Target, a glutaredoxin-like domain (DUF836): MGGMTPLPRMSRKAQAPGRRRPPEERLVTLIGKPGCHLCDDARRIVADVCGRTGAAWEEKDITRDAELHRRYWEQIPVVLVDGEQHDFWRVDAERLRRALGA

Starting antibody Fv: VH: EVQLVQSGAEVKKPGSSVKVSCKASGGTFKDYTMSWVRQAPGQGLEWMGVIYQIVDVPDYAQKFQGRVTITADESTSTAYMELSSLRSEDTAVYYCARYGLGSSPNAQTYWGQGTLVTVSS VL: NFMLTQPHSVSESPGKTVTISCTRSSGSIRRNSVQWYQQRPGSAPTTVIYRNSIRASGVPDRFSGSIDSSSNSASLTISGLKTEDEADYYCQSYDNDEPTFVFGGGTKLTVL

The predicted pose of the binder on its target:
Amino acid sequence: MGGMTPLPRMSRKAQAPGRRRPPEERLVTLIGKPGCHLCDDARRIVADVCGRTGAAWEEKDITRDAELHRRYWEQIPVVLVDGEQHDFWRVDAERLRRALGA
Amino acid sequence: EVQLVQSGAEVKKPGSSVKVSCKASGGTFKDYTMSWVRQAPGQGLEWMGVIYQIVDVPDYAQKFQGRVTITADESTSTAYMELSSLRSEDTAVYYCARYGLGSSPNAQTYWGQGTLVTVSS
Amino acid sequence: NFMLTQPHSVSESPGKTVTISCTRSSGSIRRNSVQWYQQRPGSAPTTVIYRNSIRASGVPDRFSGSIDSSSNSASLTISGLKTEDEADYYCQSYDNDEPTFVFGGGTKLTVL
């Protein structure tokens, strides 16, 4: 979680069409490295969207993990939603909000 | 300006090994990956493997697993590719190619000039 | 692994436009960047296009790159063909699931 208090346990923003999980139960992972301006831009967007929706988020550093490096070096910054690749290089706040079900 | 300068041509006997060097200048050596790609006469480009300099880990194409070793020396900004148990079909021009990380402002791929390795008895 | 398929050869007259295709066999073409390399006889490859559509330093603007999700392919387009454009052209992408670097088989461009 990116340090923001999540919204209450119920999803107040949407009807639950089907079994879609509310943002508070989702995890956004930002994959990048230190000294990367695009990663800094992506971090600001991820932190803001997760703060507003109540989704948890985390950040991972490819310079500290060989498996992350070999998988993502070509694409950083990478945004995953529940472990699945959502966006890379550029992160759109509205696309991320929609991916979270908000 | 980025430049990749490779070691000179070599003539080798079957069963021996060859080690090709690739010295990079321009940019920060650790901010890139270095691939090795070969080209047999009249053929296309064939990827052999890569070194991820920042984590100092290689990956190898399955065809070359067990015969190829790729390393890097940050202090000299030089990558190396060693191919063992050489056969005549290993006769090729060997290239190094540098790839920028996705976040790099200059993600353009740069190529070395190539190193001809001839394997003959 | 996915494969990248290119036509073996293409030809066109000076001044005309040619498009060289690069079709990805599985997974989306959008998932990984596509590079294009030019190789003249006896020379090392040089980069023409990287990240799908960005021209490498010094490459004339008559070279352009694009991707198309519906055909799952990348394209290198060369307008105003010149005899100096005669070369082999390779597309390349990355499979981050294996991982591997994936090269197309190459396309020989003849300028008639």
């Amino acid at each position: 979680m990116g340090g923001m208090t999540p919204l209450p346990r119920m999803s107040r923003k949407a009807q639950a069409p089907g079994r879609r999980r509310p943002p508070e139960e989702r995890l956004v992972t930002l994959i990048g490295k230190p000294g990367c301006h695009l990663c800094d831009d992506a971090r600001r967007i991820v932190a803001d969207v997760c703060g507003r929706t109540g989704a948890a988020w985390e950040e991972k550093d490819i310079t500290r993990d060989a498996e992350l490096h070999r998988r993502y070096w070509e694409q950083i910054p990478v945004v995953l939603v529940d472990g699945e690749q959502h966006d890379f290089w550029r992160v759109d706040a509205e696309r991320l909000r929609r991916a979270l079900g908000a | 300006e980025v430049q990749l300068v490779q070691s000179g041509a070599e003539v080798k006997k079957p069963g021996s090994s060859v080690k090709v060097s690739c010295k990079a200048s321009g940019g920060t050596f650790k901010d890139y990956t270095m691939s090795w790609v070969r080209q047999a006469p009249g053929q296309g480009l064939e990827w052999m493997g890569v070194i991820y300099q920042i984590v100092d880990v290689p990956d190898y194409a399955q065809k070359f697993q067990g015969r190829v070793t790729i390393t890097a020396d940050e202090s000299t900004s030089t990558a190396y590719m060693e191919l063992s148990s050489l056969r005549s079909e290993d006769t090729a021009v060997y290239y190094c190619a540098r790839y920028g990380l996705g976040s790099s402002p200059n993600a353009q791929t740069y190529w070395g000039q190539g190193t001809l390795v001839t394997v003959s008895s | 692994n996915f494969m990248l398929t290119q036509p073996h050869s293409v030809s066109e007259s000076p001044g005309k436009t040619v498009t060289i295709s690069c079709t990805r066999s599985s997974g989306s073409i959008r998932r990984n960047s596509v590079q294009w390399y030019q190789q003249r006889p006896g020379s090392a490859p040089t980069t023409v296009i990287y990240r799908n559509s960005i021209r490498a330093s010094g490459v004339p603007d008559r070279f352009s790159g694009s991707i198309d999700s519906s055909s799952n392919s990348a394209s290198l387009t060369i307008s105003g063909l010149k005899t100096e454009d005669e070369a082999d052209y390779y597309c390349q992408s990355y499979d981050n699931d294996e991982p591997t670097f994936v090269f197309g088989g190459g396309t020989k461009l003849t300028v008639l």

The site centres on a target helix carrying His69, Arg70, Arg71, Trp73, Glu74 and Gln75. Trp73 is surrounded by heavy-chain Thr33, Tyr52, Tyr99 and Leu101 and by light-chain Tyr94 and Phe101. Nearby, the CDR-H3 backbone hydrogen-bonds to the target backbone at Trp73 and Ile76.

Antibody residues carry a chain label, and residues without one belong to the target. Numbering is sequential along each chain. All structures and outcomes here come from computation, and none has been measured. Each step is compared with the current lead, initially the starting design.

Up, down or flat: where does heavy-chain T33Q take predicted binding? Flat. The threonine in CDR-H1 rests against Trp73. Glutamine keeps that contact and also reaches His69, packing against it and forming a hydrogen bond. Elsewhere, heavy-chain Ser103 trades Cys36 for Leu38, and light-chain Arg51 loses Trp89. The gains and losses may cancel, and the starting design remains the lead.

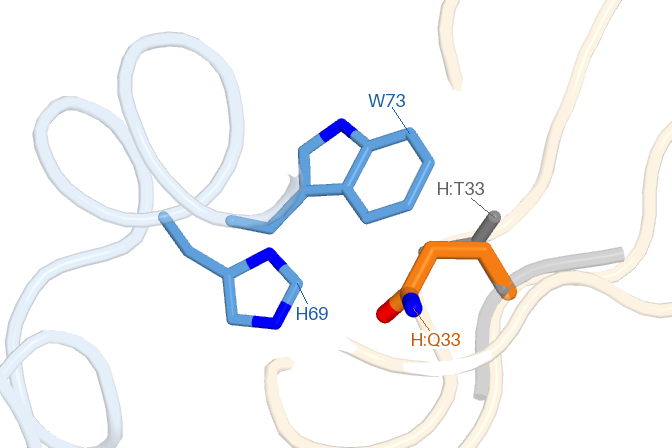
Heavy-chain T33Q beside His69 and Trp73, with the old side chain gray, the new one orange and target residues blue. Here and below, any dashes link polar atoms that lie close in one sampled model; a bond that most other predictions lack is treated as absent in the text.

Would you class light-chain Y94F as affinity-enhancing, affinity-reducing or neutral? Affinity-enhancing, by prediction. This CDR-L3 tyrosine hydrogen-bonds to Trp73 and the Arg70 backbone. Phenylalanine gives up those bonds but keeps the ring against Trp73 and Glu74, while light-chain Ser33 loses a backbone hydrogen bond to Glu74. The hydroxyl seems dispensable, although the contacts do not explain the gain. Light-chain Y94F is carried forward.

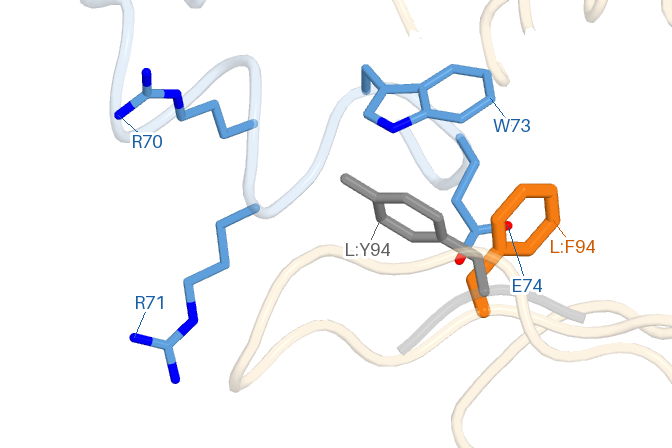
Light-chain Y94F with target Arg70, Arg71, Trp73 and Glu74.

How would you characterise the impact of heavy-chain D59N and light-chain S33R on the bound state? It is predicted to be destabilised. Neutral asparagine in CDR-H2 loses the aspartate's salt bridge to Arg70 and hardly meets that residue. In CDR-L1, arginine forms a salt bridge with Glu74, replacing the serine's hydrogen bond there and its contact with Trp89. The new charge pair apparently cannot cover the losses.

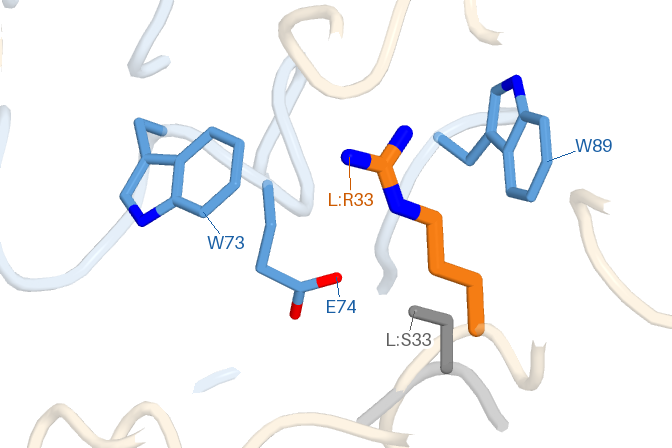
Light-chain S33R with target Trp73, Glu74 and Trp89.

Do light-chain F94K and D97W improve complementarity with the target? No, predicted binding worsens. Lysine still lies against Trp73 and Glu74, but offers a flexible, charged chain in place of a flat ring. The new tryptophan finds no lasting partner, whereas the aspartate formed a salt bridge with Arg71. Light-chain Asn96 also loses its bond to the Arg71 backbone. Either CDR-L3 change could be responsible.

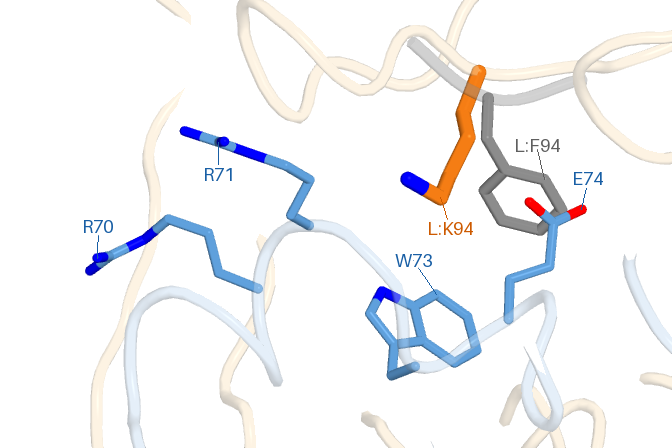
Light-chain F94K near target Arg70, Arg71, Trp73 and Glu74.

Does heavy-chain V57L with G102N retain, exceed or fall short of the current lead's predicted binding? It falls short. Leucine in CDR-H2 packs against Ala66 and Arg70, which valine only grazes. In CDR-H3, asparagine reaches Trp89 and the Ile76 backbone, but the glycine's backbone bond to Trp73 disappears, as does the hold of heavy-chain Ser103 on Ile76. The disrupted backbone pairing plausibly outweighs the added packing.

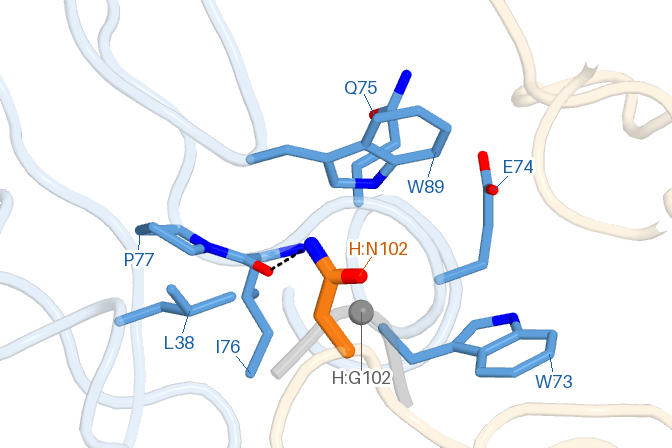
Heavy-chain G102N with target Trp73, Glu74, Ile76 and Trp89.

Is computed binding up, down or flat with heavy-chain Y52V and light-chain F94R? Down, by a large margin. In the lead, the CDR-H2 tyrosine spans His69, Arg70 and Trp73, and the CDR-L3 phenylalanine meets Trp73 and Glu74. The variant cannot be placed reliably on the target, so its contacts are unknown. Stripping aromatic rings from around Trp73 is a reasonable guess at the cause.

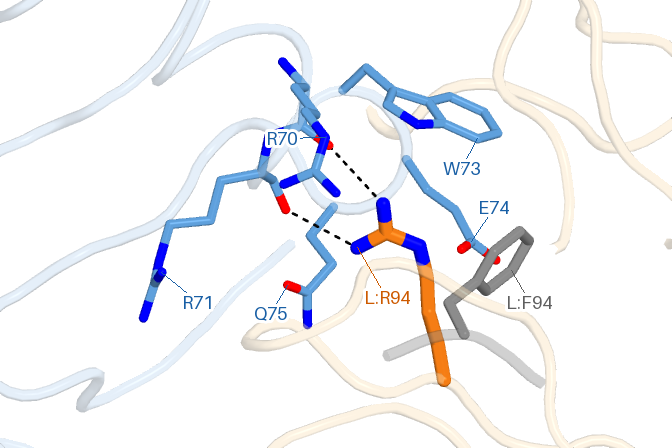
Light-chain F94R with target Arg70, Trp73, Glu74 and Gln75.

Is light-chain R51K expected to be affinity-enhancing, affinity-reducing or neutral? Neutral. The CDR-L2 arginine leans on Trp89, and lysine does the same. Both are long, positively charged side chains that can lie along an aromatic ring, which may make them interchangeable here. The lead keeps arginine.

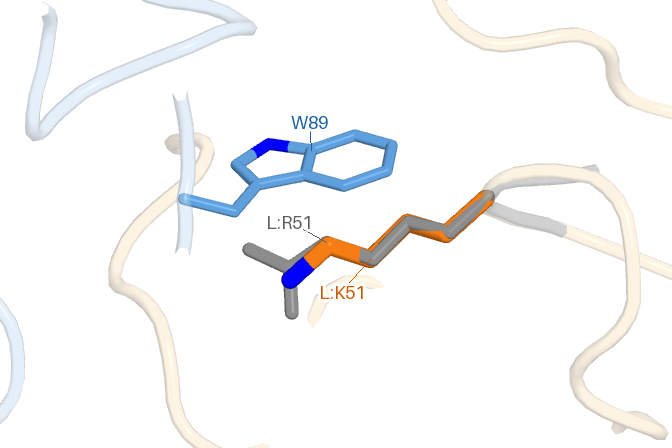
Light-chain R51K beside target Trp89.

What do light-chain R31F and F101M do to the modelled bound state? They destabilise it. Phenylalanine in CDR-L1 removes a positive charge near Arg71, keeps the backbone bond to Gln75 and adds contacts with Gln85. Methionine in CDR-L3, however, fails to maintain the old ring's contact with Trp73. Light-chain Asn96 also loses its bond to the Arg71 backbone, and light-chain Pro99 leaves Arg70. A loosened CDR-L3 may be the cost.

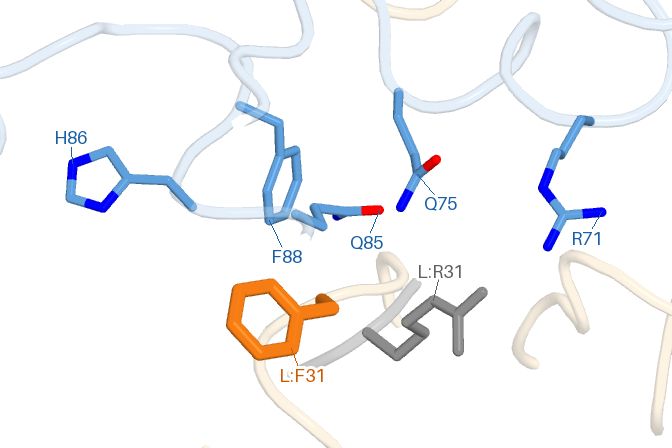
Light-chain R31F with target Arg71, Gln75 and Gln85.

Do heavy-chain G102N and S103I improve the fit at the interface? No, computed binding worsens. Asparagine bonds to the Glu74 backbone and touches Glu74 and Trp89. Isoleucine adds Lys33 and Leu38 to the serine's packing partners, Cys36 and Ile76. Yet the backbone-to-backbone bonds with Trp73 and Ile76 vanish, suggesting that extra side-chain contact is a poor substitute for them.

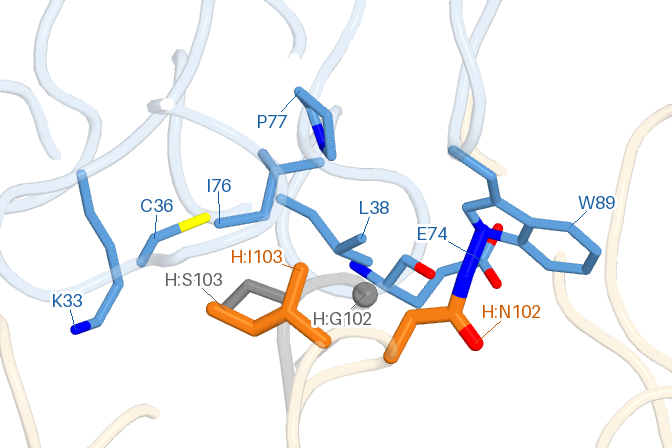
Heavy-chain G102N and S103I with target Lys33, Cys36, Leu38, Glu74, Ile76 and Trp89.

Will heavy-chain D59W retain, exceed or fall short of the binding predicted for the current lead? It falls short. Tryptophan still packs against Arg70, but cannot reproduce the aspartate's salt bridge. Because this change stands alone, it points to the value of a negative charge at this CDR-H2 position, consistent with the earlier asparagine variant.

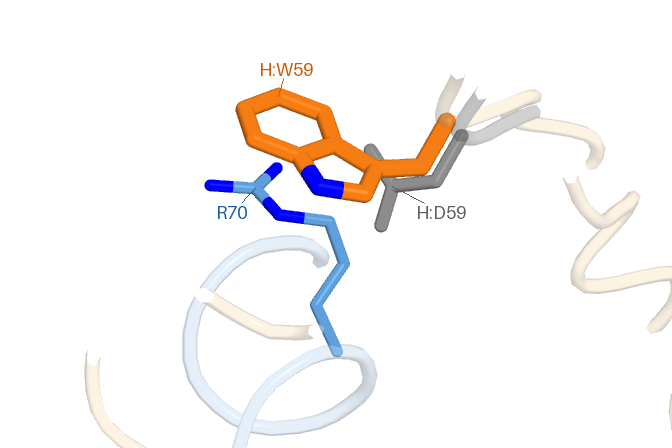
Heavy-chain D59W beside target Arg70.

Up, down or flat: how does predicted binding respond to heavy-chain T33V and light-chain N96Q? Up. Valine keeps the threonine's contact with Trp73 while replacing a hydroxyl with a methyl group, which may suit the ring. In CDR-L3, the longer glutamine keeps the bond to Gln75, adds another to Gln85, and packs against Arg71 instead of bonding to its backbone. The credit cannot be divided, and both changes join the lead.

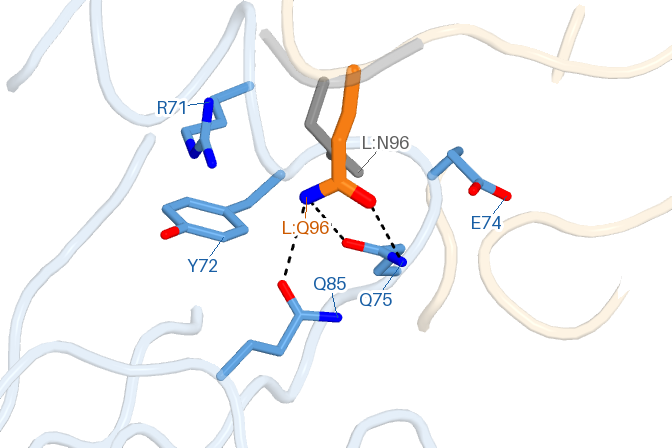
Light-chain N96Q with target Arg71, Gln75 and Gln85.

How would you classify heavy-chain A107P with light-chain F94Y: affinity-enhancing, affinity-reducing or neutral? The prediction is affinity-enhancing. Tyrosine restores the hydrogen bonds to Trp73 and the Arg70 backbone, though it no longer packs against Glu74. Heavy-chain Gly102 gains a backbone bond with Glu74 and light-chain Gln96 bonds to the Arg71 backbone, while light-chain Ser33 slips from Trp89.

Neither the alanine nor the proline holds a contact with the target, but proline may stiffen CDR-H3 in a useful shape. Since phenylalanine did better earlier, tyrosine cannot simply be given the credit. Both changes are carried forward.

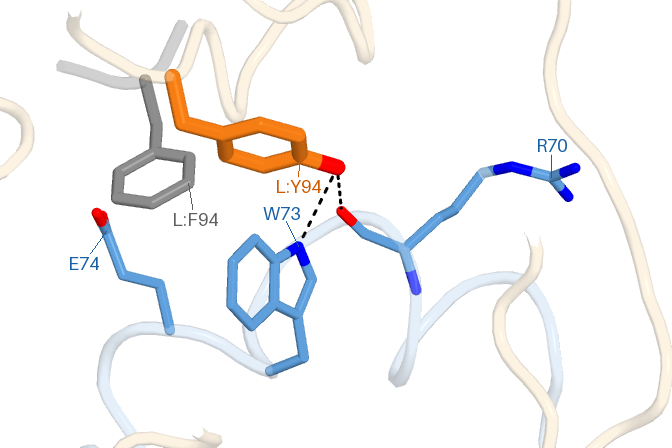
Light-chain F94Y with target Arg70, Trp73 and Glu74.

How does the bound state fare with heavy-chain G102F and light-chain S33L? It is predicted to be strongly destabilised. Phenylalanine meets Leu38 and Trp89, and leucine presses on Glu74 and Trp89, which the serine now only brushes. But CDR-H3 loses its backbone bonds to Trp73, Glu74 and Ile76. Light-chain Asn32 also lets go of Glu74, and light-chain Arg51 of Trp89. The added bulk probably crowds this corner.

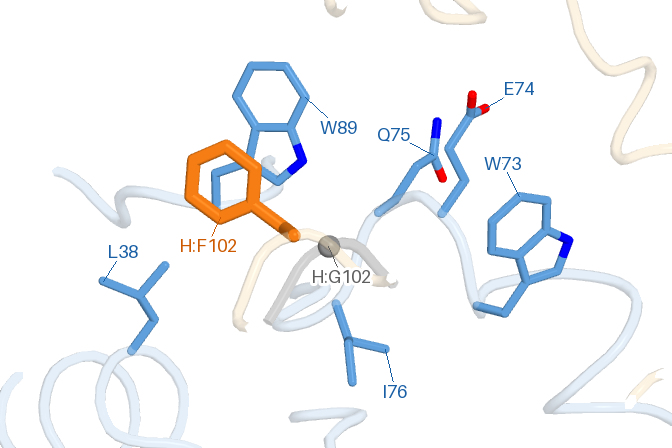
Heavy-chain G102F with target Leu38, Trp73, Glu74, Ile76 and Trp89.

Do heavy-chain D31S and Y99K improve complementarity? No, modelled binding worsens. In the current lead, the CDR-H1 aspartate forms a salt bridge with the target's Lys33, and serine has no stable contact to replace it. Lysine in CDR-H3 still meets Trp73, but without the tyrosine's ring. Heavy-chain Gly102 loses its bond to Glu74 and light-chain Gln96 its bond to Arg71. New contacts elsewhere with Ile76 and Glu74 apparently do not compensate.

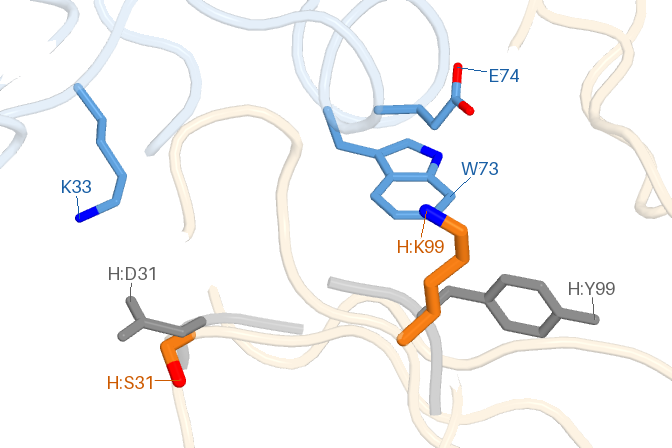
Heavy-chain D31S and Y99K with target Lys33, Trp73 and Glu74.

Does heavy-chain G102L with light-chain S33T retain, exceed or fall short of the lead's computed binding? It falls short. Threonine engages more than the serine does, hydrogen-bonding to Glu74 and touching Trp89. Leucine reaches Leu38 and Trp89, but the CDR-H3 backbone again loses its bonds to Trp73, Glu74 and Ile76. That recurring loss is the likelier explanation.

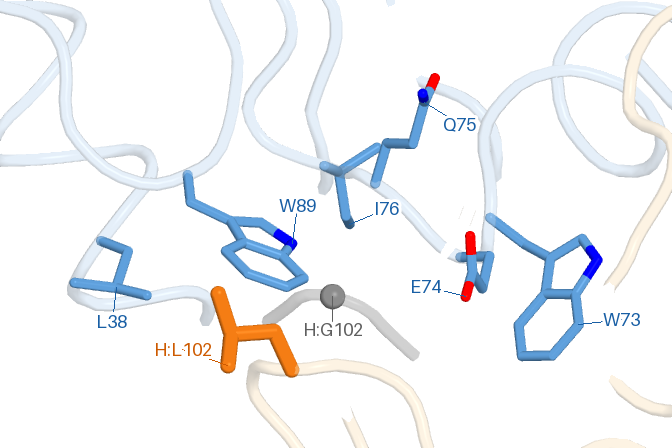
Heavy-chain G102L with target Leu38, Trp73, Glu74, Ile76 and Trp89.

With heavy-chain Y52W and light-chain N32H, is expected binding up, down or flat? Down. Tryptophan covers His69, Arg70 and Trp73 as tyrosine does, and histidine in CDR-L1 preserves the asparagine's bond to Glu74. The direct contacts therefore explain little. The effect may be indirect, since light-chain Gln96 loses its hydrogen bonds to Gln75, Gln85 and the Arg71 backbone.

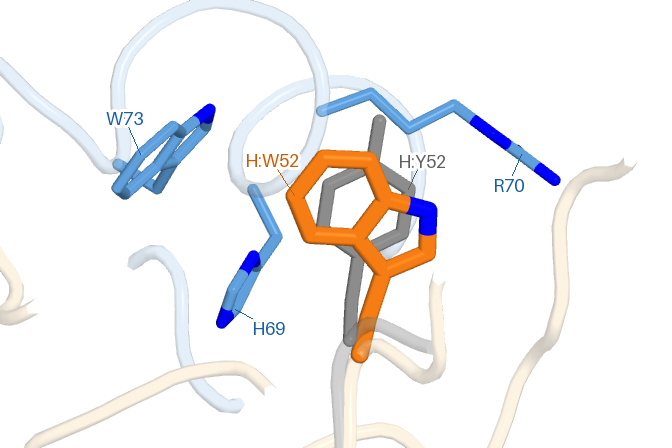
Heavy-chain Y52W with target His69, Arg70 and Trp73.

Is heavy-chain G102N on its own affinity-enhancing, affinity-reducing or neutral? Affinity-reducing, as computed. Asparagine touches Trp89 and bonds to the Ile76 backbone, but the glycine's backbone bonds to Trp73 and Glu74 are gone, and heavy-chain Ser103 disengages from Ile76. Here the cost belongs to this position alone. Having no side chain, glycine probably permits a close approach or a loop shape that larger residues cannot match.

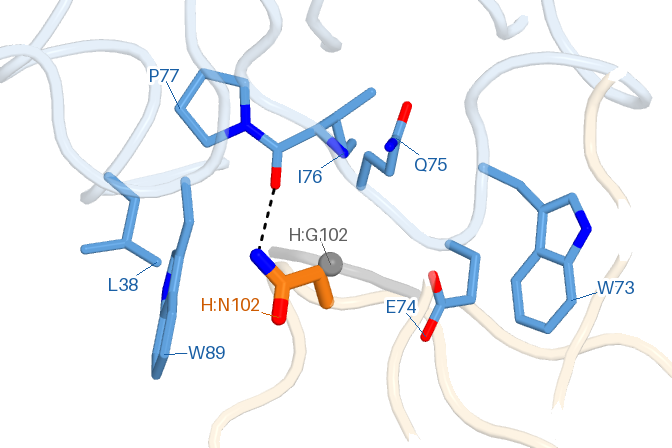
Heavy-chain G102N near target Trp73, Glu74, Ile76 and Trp89.

How would you describe the effect of light-chain R31H and F101Y on the bound state? It is predicted to be destabilised. Histidine keeps the backbone bond to Gln75 and removes the like-charge pairing with Arg71, while tyrosine sits against Trp73 as phenylalanine does. These contacts do not account for the decline, and neither change is kept.

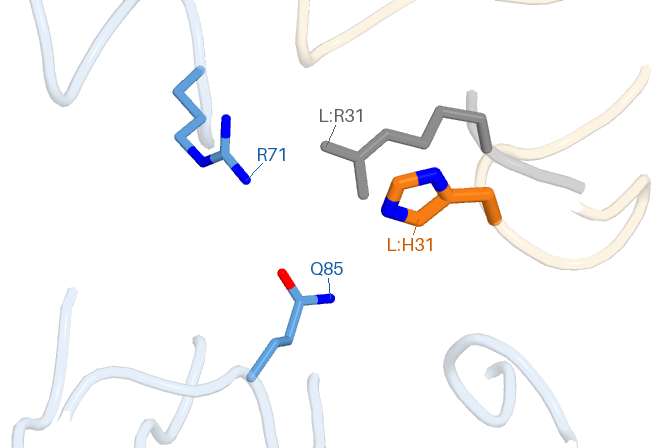
Light-chain R31H with target Arg71 and Gln85.

The best design of the series is: VH: EVQLVQSGAEVKKPGSSVKVSCKASGGTFKDYVMSWVRQAPGQGLEWMGVIYQIVDVPDYAQKFQGRVTITADESTSTAYMELSSLRSEDTAVYYCARYGLGSSPNPQTYWGQGTLVTVSS VL: NFMLTQPHSVSESPGKTVTISCTRSSGSIRRNSVQWYQQRPGSAPTTVIYRNSIRASGVPDRFSGSIDSSSNSASLTISGLKTEDEADYYCQSYDQDEPTFVFGGGTKLTVL

It differs from the start by heavy-chain T33V and A107P and light-chain N96Q, with light-chain position 94 back at tyrosine. It is predicted to bind far better than the starting design, and its interface is modelled with confidence.

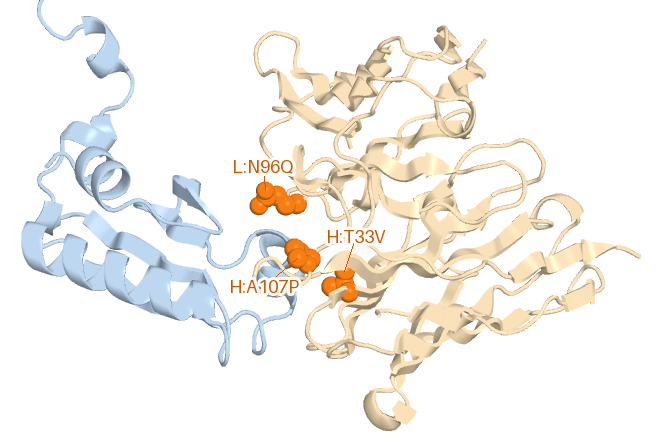
The whole final complex, with the target pale blue, the antibody pale orange and the side chains that differ from the start as orange spheres.

Against this target, the predictions favor a largely aromatic enclosure for Trp73: tyrosines at heavy-chain 52 and 99, phenylalanine at light-chain 101, and tyrosine or phenylalanine at light-chain 94, supported by heavy-chain Val33 and Leu101. Around it they favor acidic partners for the target's positive charges. The clearest case is heavy-chain Asp59 facing Arg70, while paired changes suggest the same for light-chain Asp97 facing Arg71 and heavy-chain Asp31 facing the target's Lys33.

They also favor heavy-chain Gly102 and Ser103, whose backbone pairs with that of Trp73, Glu74 and Ile76. Glutamine at light-chain 96, reaching Gln75 and Gln85, and proline at heavy-chain 107 belong to the preferred combination, although neither is tested alone.

The changes to avoid, on these predictions, are adding a side chain at heavy-chain 102, removing the salt-bridging aspartates, and replacing the rings around Trp73 with non-aromatic residues. Even enlarging the rings at heavy-chain 52 or light-chain 101 calls for caution. Extra packing is not expected to help when it costs the backbone hydrogen bonds of CDR-H3.